Q: What surface of the target does the binder cover?

A: A mostly helical, largely hydrophobic face with charged residues at its edges. The target is an Amborella trichopoda protein containing a bifunctional inhibitor/plant lipid transfer protein/seed storage helical domain, and the binder is a 63-residue minibinder.

Q: The target sequence is: MAQIRVSGLAILAMVVLSAYETDAQLLLCAQVNIYLLPCRASILDSNILPTSICCSSLQALATLSLGPPDRRKECCQCCKNYLLSLNILVALNLFNQCNCNPGFPFDPNFDCNSL

The starting binder is: MSEEEQLRVFEGFPRATPEAVAKGRSGELSTRDALRELARISRDFQRFLRENGLAAPDDEPAQ

This is the structural model for those sequences.
Amino acid sequence: MAQIRVSGLAILAMVVLSAYETDAQLLLCAQVNIYLLPCRASILDSNILPTSICCSSLQALATLSLGPPDRRKECCQCCKNYLLSLNILVALNLFNQCNCNPGFPFDPNFDCNSL
Amino acid sequence: MSEEEQLRVFEGFPRATPEAVAKGRSGELSTRDALRELARISRDFQRFLRENGLAAPDDEPAQ
Repeated sequence: MAQIRVSGLAILAMVVLSAYETDAQLLLCAQVNIYLLPCRASILDSNILPTSICCSSLQALATLSLGPPDRRKECCQCCKNYLLSLNILVALNLFNQCNCNPGFPFDPNFDCNSL
Repeated sequence: MSEEEQLRVFEGFPRATPEAVAKGRSGELSTRDALRELARISRDFQRFLRENGLAAPDDEPAQ
């Protein structure tokens, strides 16, 4: 059979759950991207030290990520997507430079599902 | 940048951002309207960073 038959109710539930999860992730990543704005110069050029405003904003990211509730996996994905959108393919040391710990590395190659 | 301007940044943008997200999560705003508000906050923050010499060079508005 070329088509797998699933009940109409089960298909609808899967679509609704996917849409809801996508919406929550979109809101979270929008928040994460705002927190990354003051750090953009340091993100694009590793020779530029983060400003105090950048580091203060990253403390907000760490608070968001570590909870409650624990959002490390989701924030990790937001940061990974942010780096990949800028064609940054290697880990950055920004979190350590700001003495902040969101609970995951700033690394486009890190497996966020391991959190 | 002056201390007063720095305090204004932290009072305005960090406070407004989680409020818009919370409204989107609670359903007080639709997801679309919450994202629109967050986009407005982002544009205002980027403008502030540019005006104070804190923006990356590629954050200039498109011509």

How are substitutions in the binder judged?

A: Each effect reflects how a structure prediction model rates the interface, so structures and outcomes are computed, not measured. Every trial is compared with the working design, the best one so far.

Q: Binder S42, in the second helix, rests against target I34. Would S42→V hurt the predicted grip?

A: Yes, it is expected to weaken binding. Valine still meets target I34, but binder L38 loses contact with target A30. A side chain that branches so near the backbone may sit awkwardly between these helices.

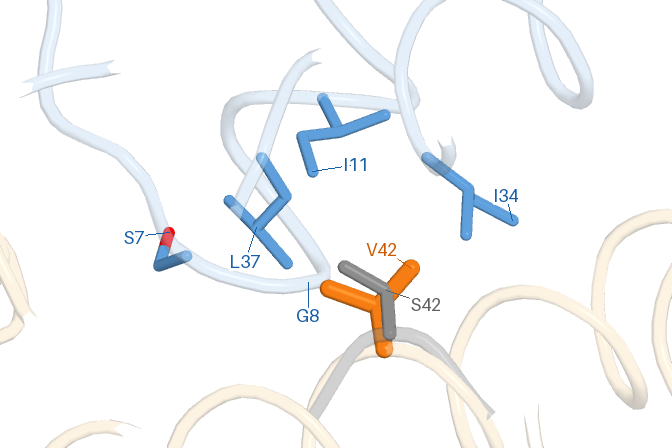
S42→V near target I34 and L37, with the old binder laid onto the new pose, the old side chain gray, the new one orange and target residues blue. The close-ups each come from a single predicted structure, whose polar contacts are dashed; the discussion ignores those that don't recur across predictions.

Q: Binder L35 lies against target L26 and L27. Is L35→A worth pursuing?

A: No, it is predicted to bind worse. Alanine only grazes target L27, and binder T31 loses its contact with that leucine. A methyl group is probably too short to cover this hydrophobic patch.

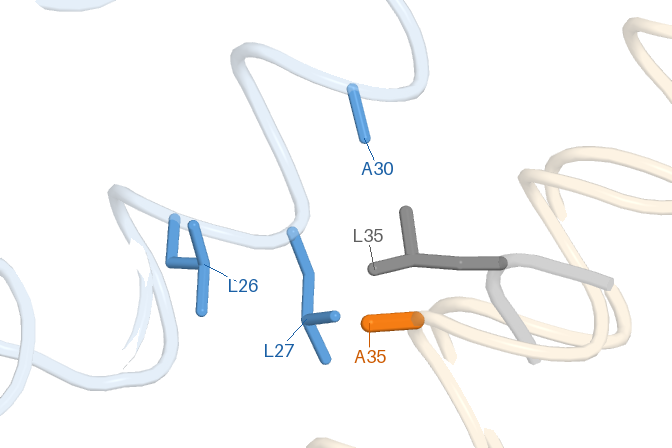
L35→A beside target L26, L27 and A30.

Q: Binder M1 has no consistent partner on the target. Is M1→Y predicted to bind more tightly than the working design?

A: No, modelled binding is far weaker. The variant cannot be placed on the target with confidence, so no contacts explain the loss.

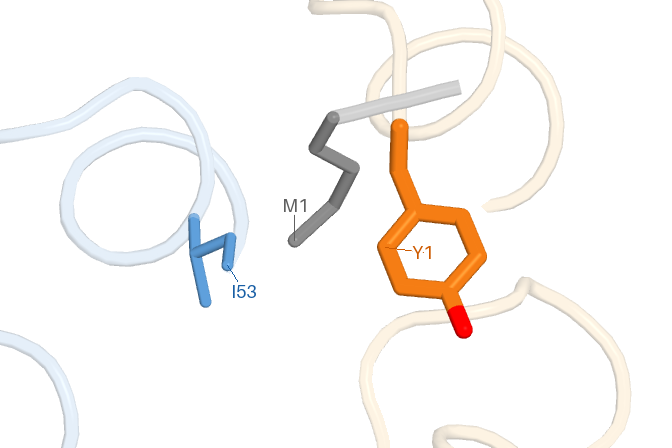
M1→Y, shown with target I53.

Q: Binder R25 sits near the like charge of target R71, while binder T31 hydrogen-bonds to target D23 and touches target L27. Would R25→E + T31→K hurt the predicted grip?

A: Yes, binding should weaken, according to the model. Both new side chains only brush the target, and the hydrogen bond is gone. That loss may outweigh any relief of charge repulsion, though this trial cannot separate the substitutions.

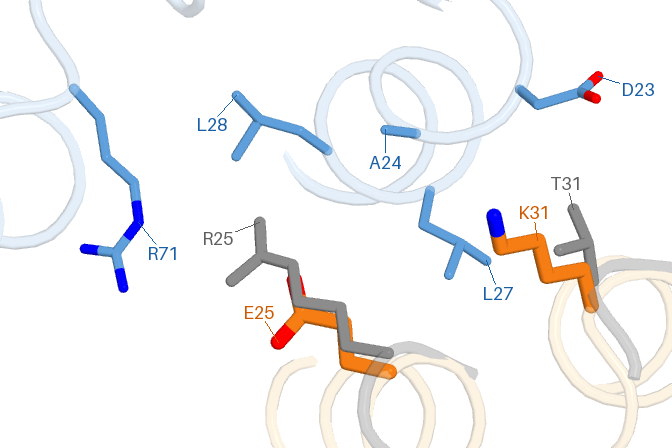
R25→E + T31→K with target D23, L27 and R71.

Q: Binder S42 touches target I34, and binder F45 spans target I34, L37 and P38. Is S42→A + F45→L worth pursuing?

A: Yes, it is predicted to bind better, and it becomes the working design. Alanine keeps target I34, and leucine keeps target L37 and P38. In the first helix, binder L7 gains target S52, and binder F10 trades target S56 for P38. Smaller, helix-friendly side chains may let both helices settle more comfortably, but neither substitution can be credited alone.

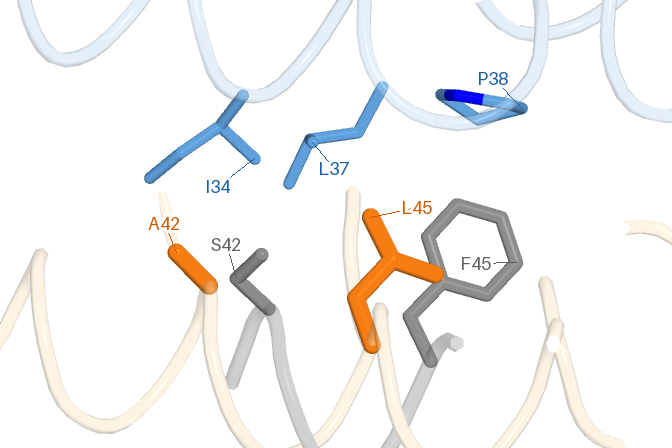
S42→A + F45→L against target I34, L37 and P38.

Q: Binder P14, in the first helix, grazes target Y35. Is P14→V predicted to bind more tightly than the working design?

A: Yes, modelled binding is tighter, so it is carried forward. Valine lightly touches target Y35 and A60, while binder D59 reaches target R40 and binder L7 leaves target S52. With so little direct contact, the benefit may come from removing a proline, which interrupts a helix's backbone hydrogen bonds.

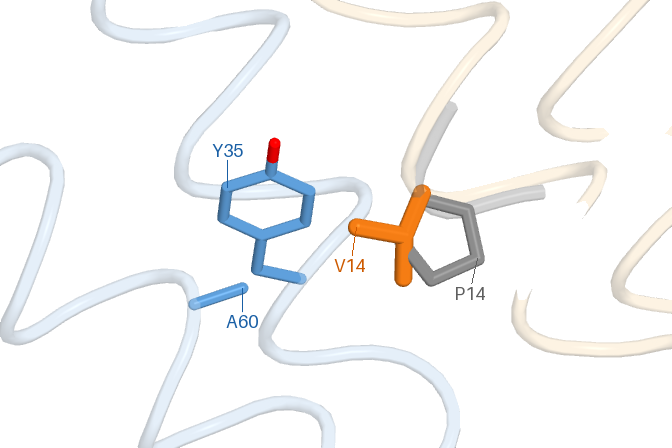
P14→V near target Y35 and A60.

Q: Binder T17 sits against target Q31, I34 and Y35, and binder loop residue A56 against target R40 and A41. Would T17→H + A56→I hurt the predicted grip?

A: Yes, it is expected to weaken binding greatly. Histidine keeps the same partners, but isoleucine loses target A41. Binder L38 also leaves target A30, and binder D59 leaves target R40. Either larger side chain could be wedging the surfaces apart.

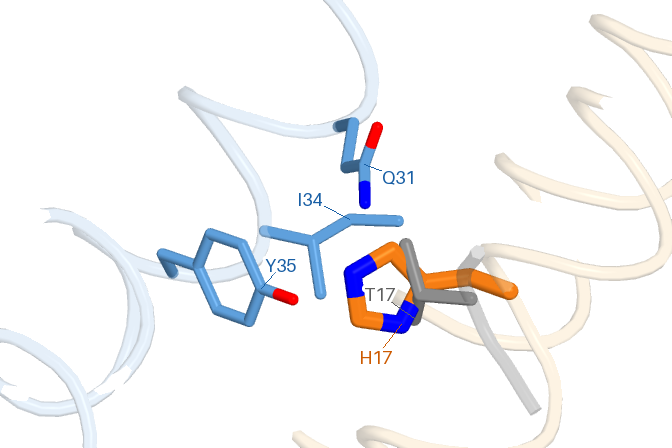
T17→H with target Q31, I34 and Y35.

Q: Binder Q6 only just reaches target I53. Is Q6→W worth pursuing?

A: No, it is predicted to bind worse. Tryptophan makes fuller contact with target I53, while binder D59 slips off target R40. These contacts do not clearly explain the result, but added hydrophobic contact is evidently no guarantee of a gain.

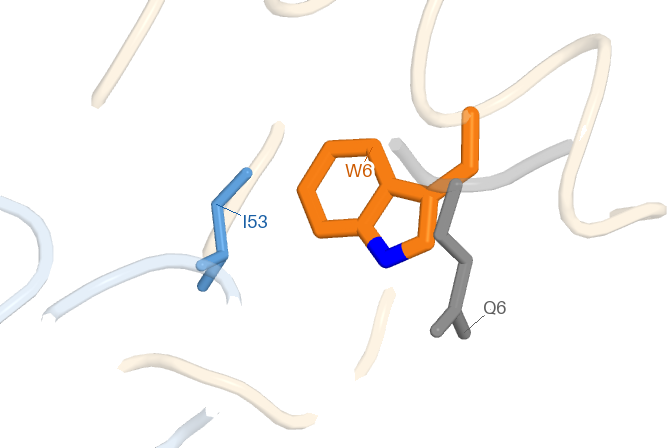
Q6→W beside target I53.

Q: Binder R25 now rests on target A24. Is R25→V predicted to bind more tightly than the working design?

A: No, computed binding is essentially unchanged, so arginine stays. Valine skims target L27, binder A34 gains contact with that leucine, and binder D59 loses target R40. This suggests that binder position 25 contributes little.

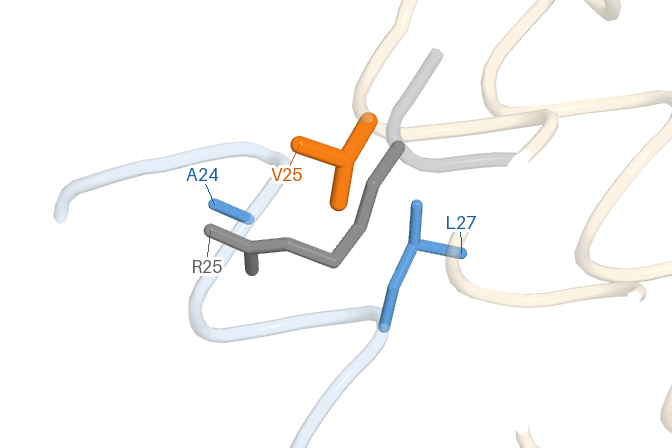
R25→V near target A24 and L27.

Q: Binder L7 leans on target I53, and binder L49, in the second helix, on target L37 and P38. Would L7→T + L49→W hurt the predicted grip?

A: Yes, modelled binding falls sharply. Threonine hardly reaches target I53, and tryptophan holds only target P38. Binder A56 comes away from target R40 and A41, although binder D58 forms a salt bridge with that arginine. Lost hydrophobic contact, a bulky ring displacing the loop, or both could be responsible.

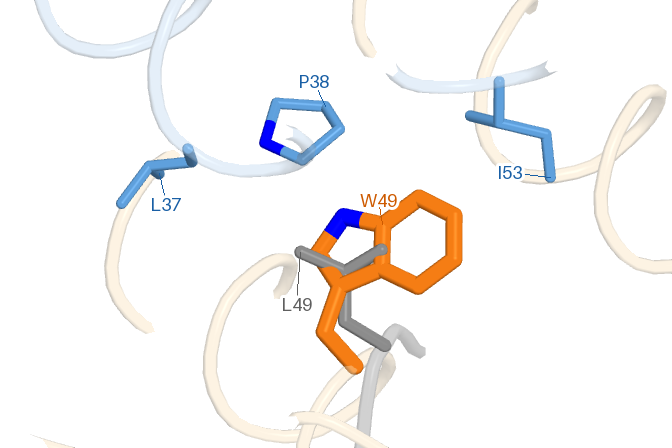
L49→W with target L37, P38 and I53.

Q: Binder L35 contacts target L27, and binder L49 covers target L37 and P38. Is L35→R + L49→R worth pursuing?

A: No, it is predicted to bind far worse. Binder R35 merely brushes target L26 and L27. Binder R49 touches target L37 and hydrogen-bonds to its backbone, but loses target P38. That bond probably cannot repay the cost of putting charges on hydrophobic patches, though each arginine's share is unknown.

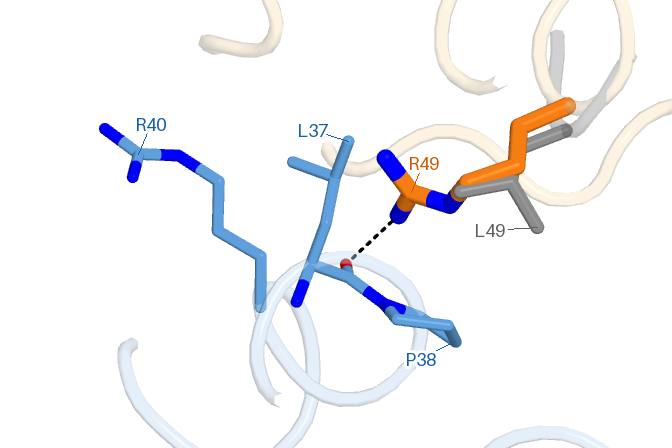
L49→R near target L37, P38 and R40.

Q: Binder V21 meets target L27 and Q31, while binder loop residue L54 grazes target T51 and I53. Is V21→E + L54→G predicted to bind more tightly than the working design?

A: No, computed binding is far weaker, and no reliable arrangement of the complex emerges. A charge beside target L27 or a floppier loop might be the cause, but there are no dependable contacts to check.

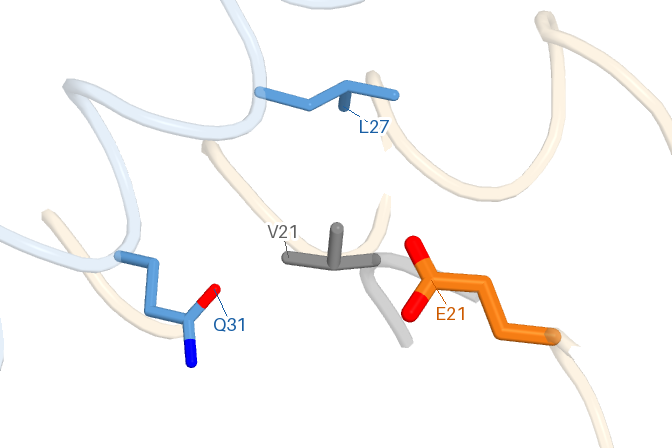
V21→E near target L27 and Q31, with the variant laid onto the earlier design's pose.

Q: Binder G24, in the first helix, lies just within reach of target L27. Would G24→M hurt the predicted grip?

A: Yes, it is expected to weaken binding severely. Methionine settles against target L27, but binder V21 loses that leucine, binder T17 loses target I34, and binder D59 loses target R40. Binder R25 also approaches target R71. A long side chain here may push the helix out of position.

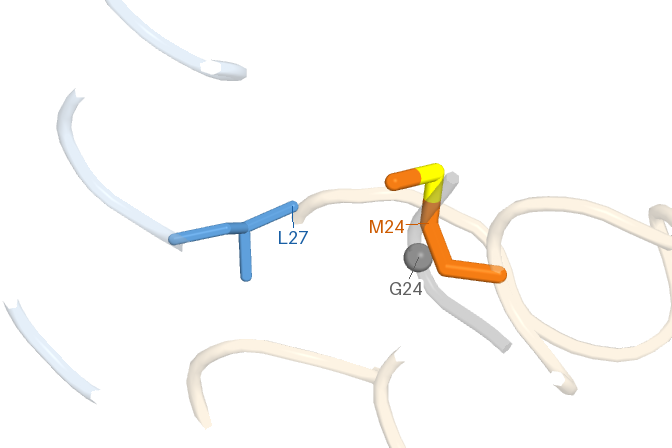
G24→M beside target L27.

Q: Binder Q46 lies along target L37. Is Q46→K worth pursuing?

A: Not for binding, which is predicted to stay about the same, so glutamine remains. Lysine keeps the contact with target L37, probably because both side chains offer a similar hydrocarbon stem.

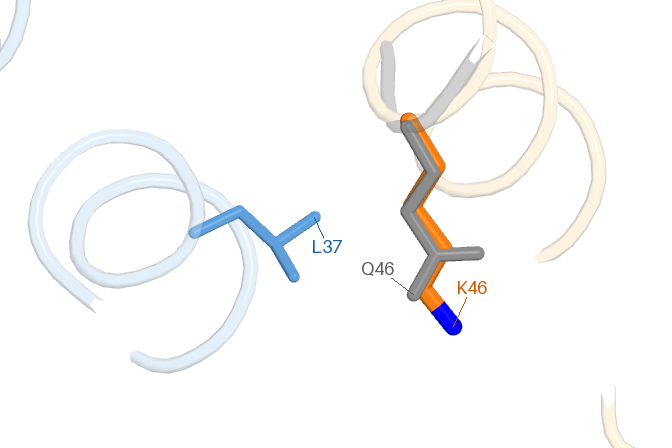
Q46→K beside target L37.

Q: Binder A34 skims target L27, and binder L49 sits on target L37 and P38. Is A34→Q + L49→E predicted to bind more tightly than the working design?

A: No, modelled binding is much weaker, and the binder's placement is uncertain. Glutamate probably suits the leucine's nonpolar site poorly, although the glutamine may contribute too.

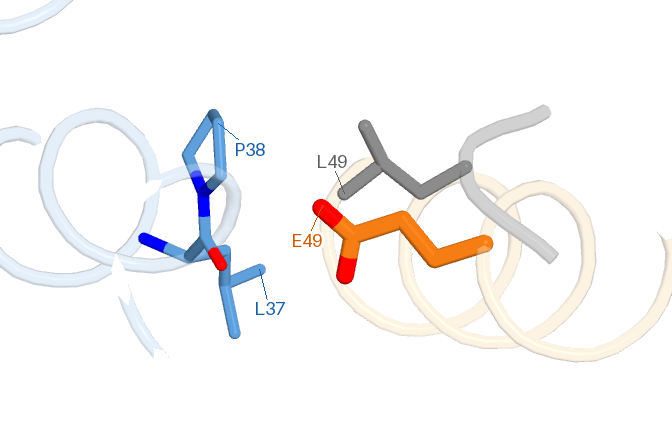
L49→E with target L37 and P38.

Q: Binder T31 hydrogen-bonds to target D23 and nestles against it and target L27. Would T31→K alone hurt the predicted grip?

A: Yes, it is expected to weaken binding. Lysine makes a salt bridge with target D23 but gives up target L27. Threonine seems to fit better because it offers a hydroxyl to the acid and a methyl to the leucine. This substitution may also account for the earlier loss alongside R25→E.

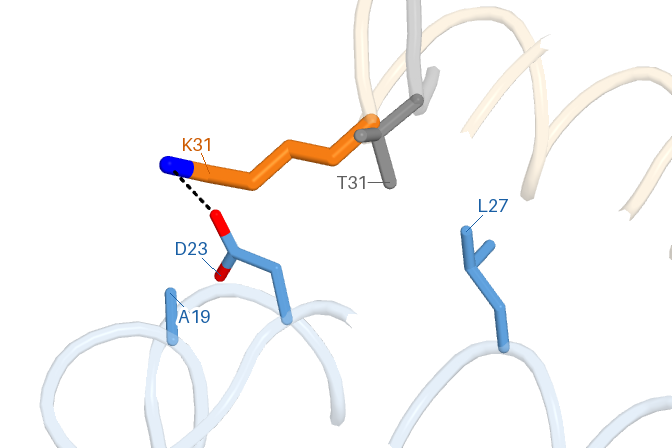
T31→K with target A19, D23 and L27.

Q: Binder P18, in the first helix, lightly touches target Q31 and Y35. Is P18→Q worth pursuing?

A: Yes, it is predicted to bind better, and it joins the working design. Glutamine touches the same residues just as lightly, while binder V21 loses target L27 and binder R25 nears target R71. Those contacts do not explain the gain. As at binder position 14, replacing proline may allow a more regular helix.

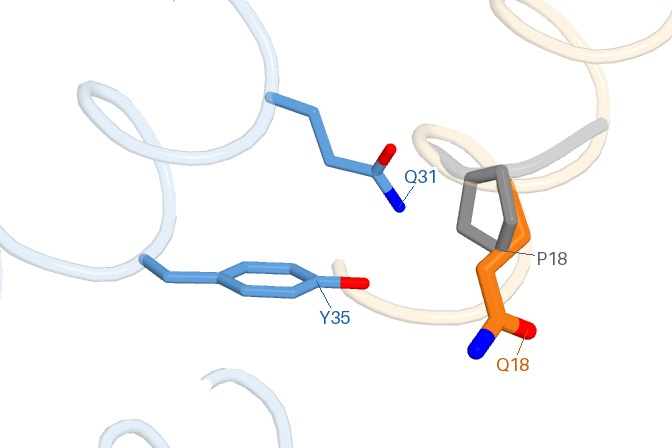
P18→Q near target Q31 and Y35.

Q: Binder Q6 brushes target I53, and binder L49 rests on target L37 and P38. Is Q6→F + L49→S predicted to bind more tightly than the working design?

A: No, computed binding is far weaker. Phenylalanine lies against target I53, but serine makes no lasting contact with the target. Losing the leucine is a plausible cause, though the earlier Q6→W result means an aromatic ring at binder position 6 could also hurt.

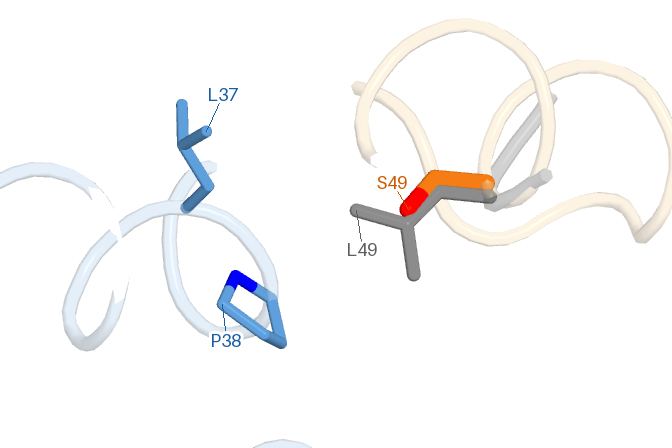
L49→S with target L37 and P38.

Q: Which design is best overall?

A: The one carrying P14→V + P18→Q + S42→A + F45→L. It is predicted to bind far better than the start, and its interface is modelled with confidence.

Its sequence is: MSEEEQLRVFEGFVRATQEAVAKGRSGELSTRDALRELARIARDLQRFLRENGLAAPDDEPAQ

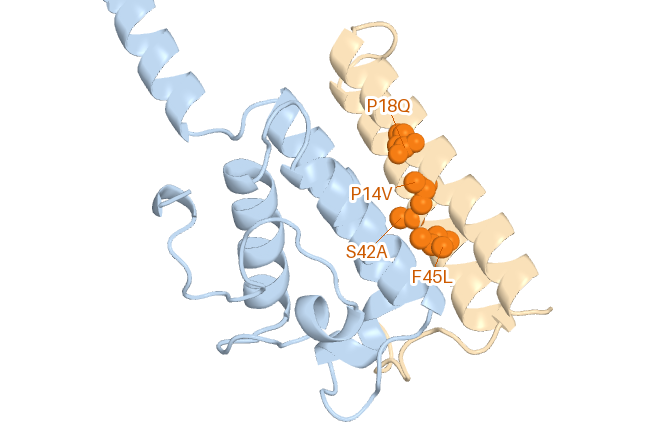
The final complex, with the target pale blue, the binder pale orange and the side chains that differ from the start as orange spheres.

Q: What does this target want from a binder?

A: The predictions favor modestly sized nonpolar side chains along its hydrophobic strip. On the binder's second helix, L35 covers target L27, L38 meets target A30 and I34, and L49 covers target L37 and P38. Binder A42 and L45, favored as a pair, fill the space between. Every variant replacing binder L49 fares far worse, although each also carries another substitution.

The binder's first helix is favored without prolines at 14 and 18. Its L7 and F10 cover target I53, its V14 meets target Y35, and its T17 and V21 lie against target Q31. At the edges, binder T31 hydrogen-bonds to target D23, binder E3 does so to target S52, and the small binder A56 fits against target R40 and A41. Binder positions 25 and 46 tolerate the single substitutions tried.

The predictions argue against charges on the hydrophobic strip and, in the binder, against shortening L35, putting valine at 42 or lysine at 31, and adding bulk at 6 or 24, even when that bulk makes a new contact.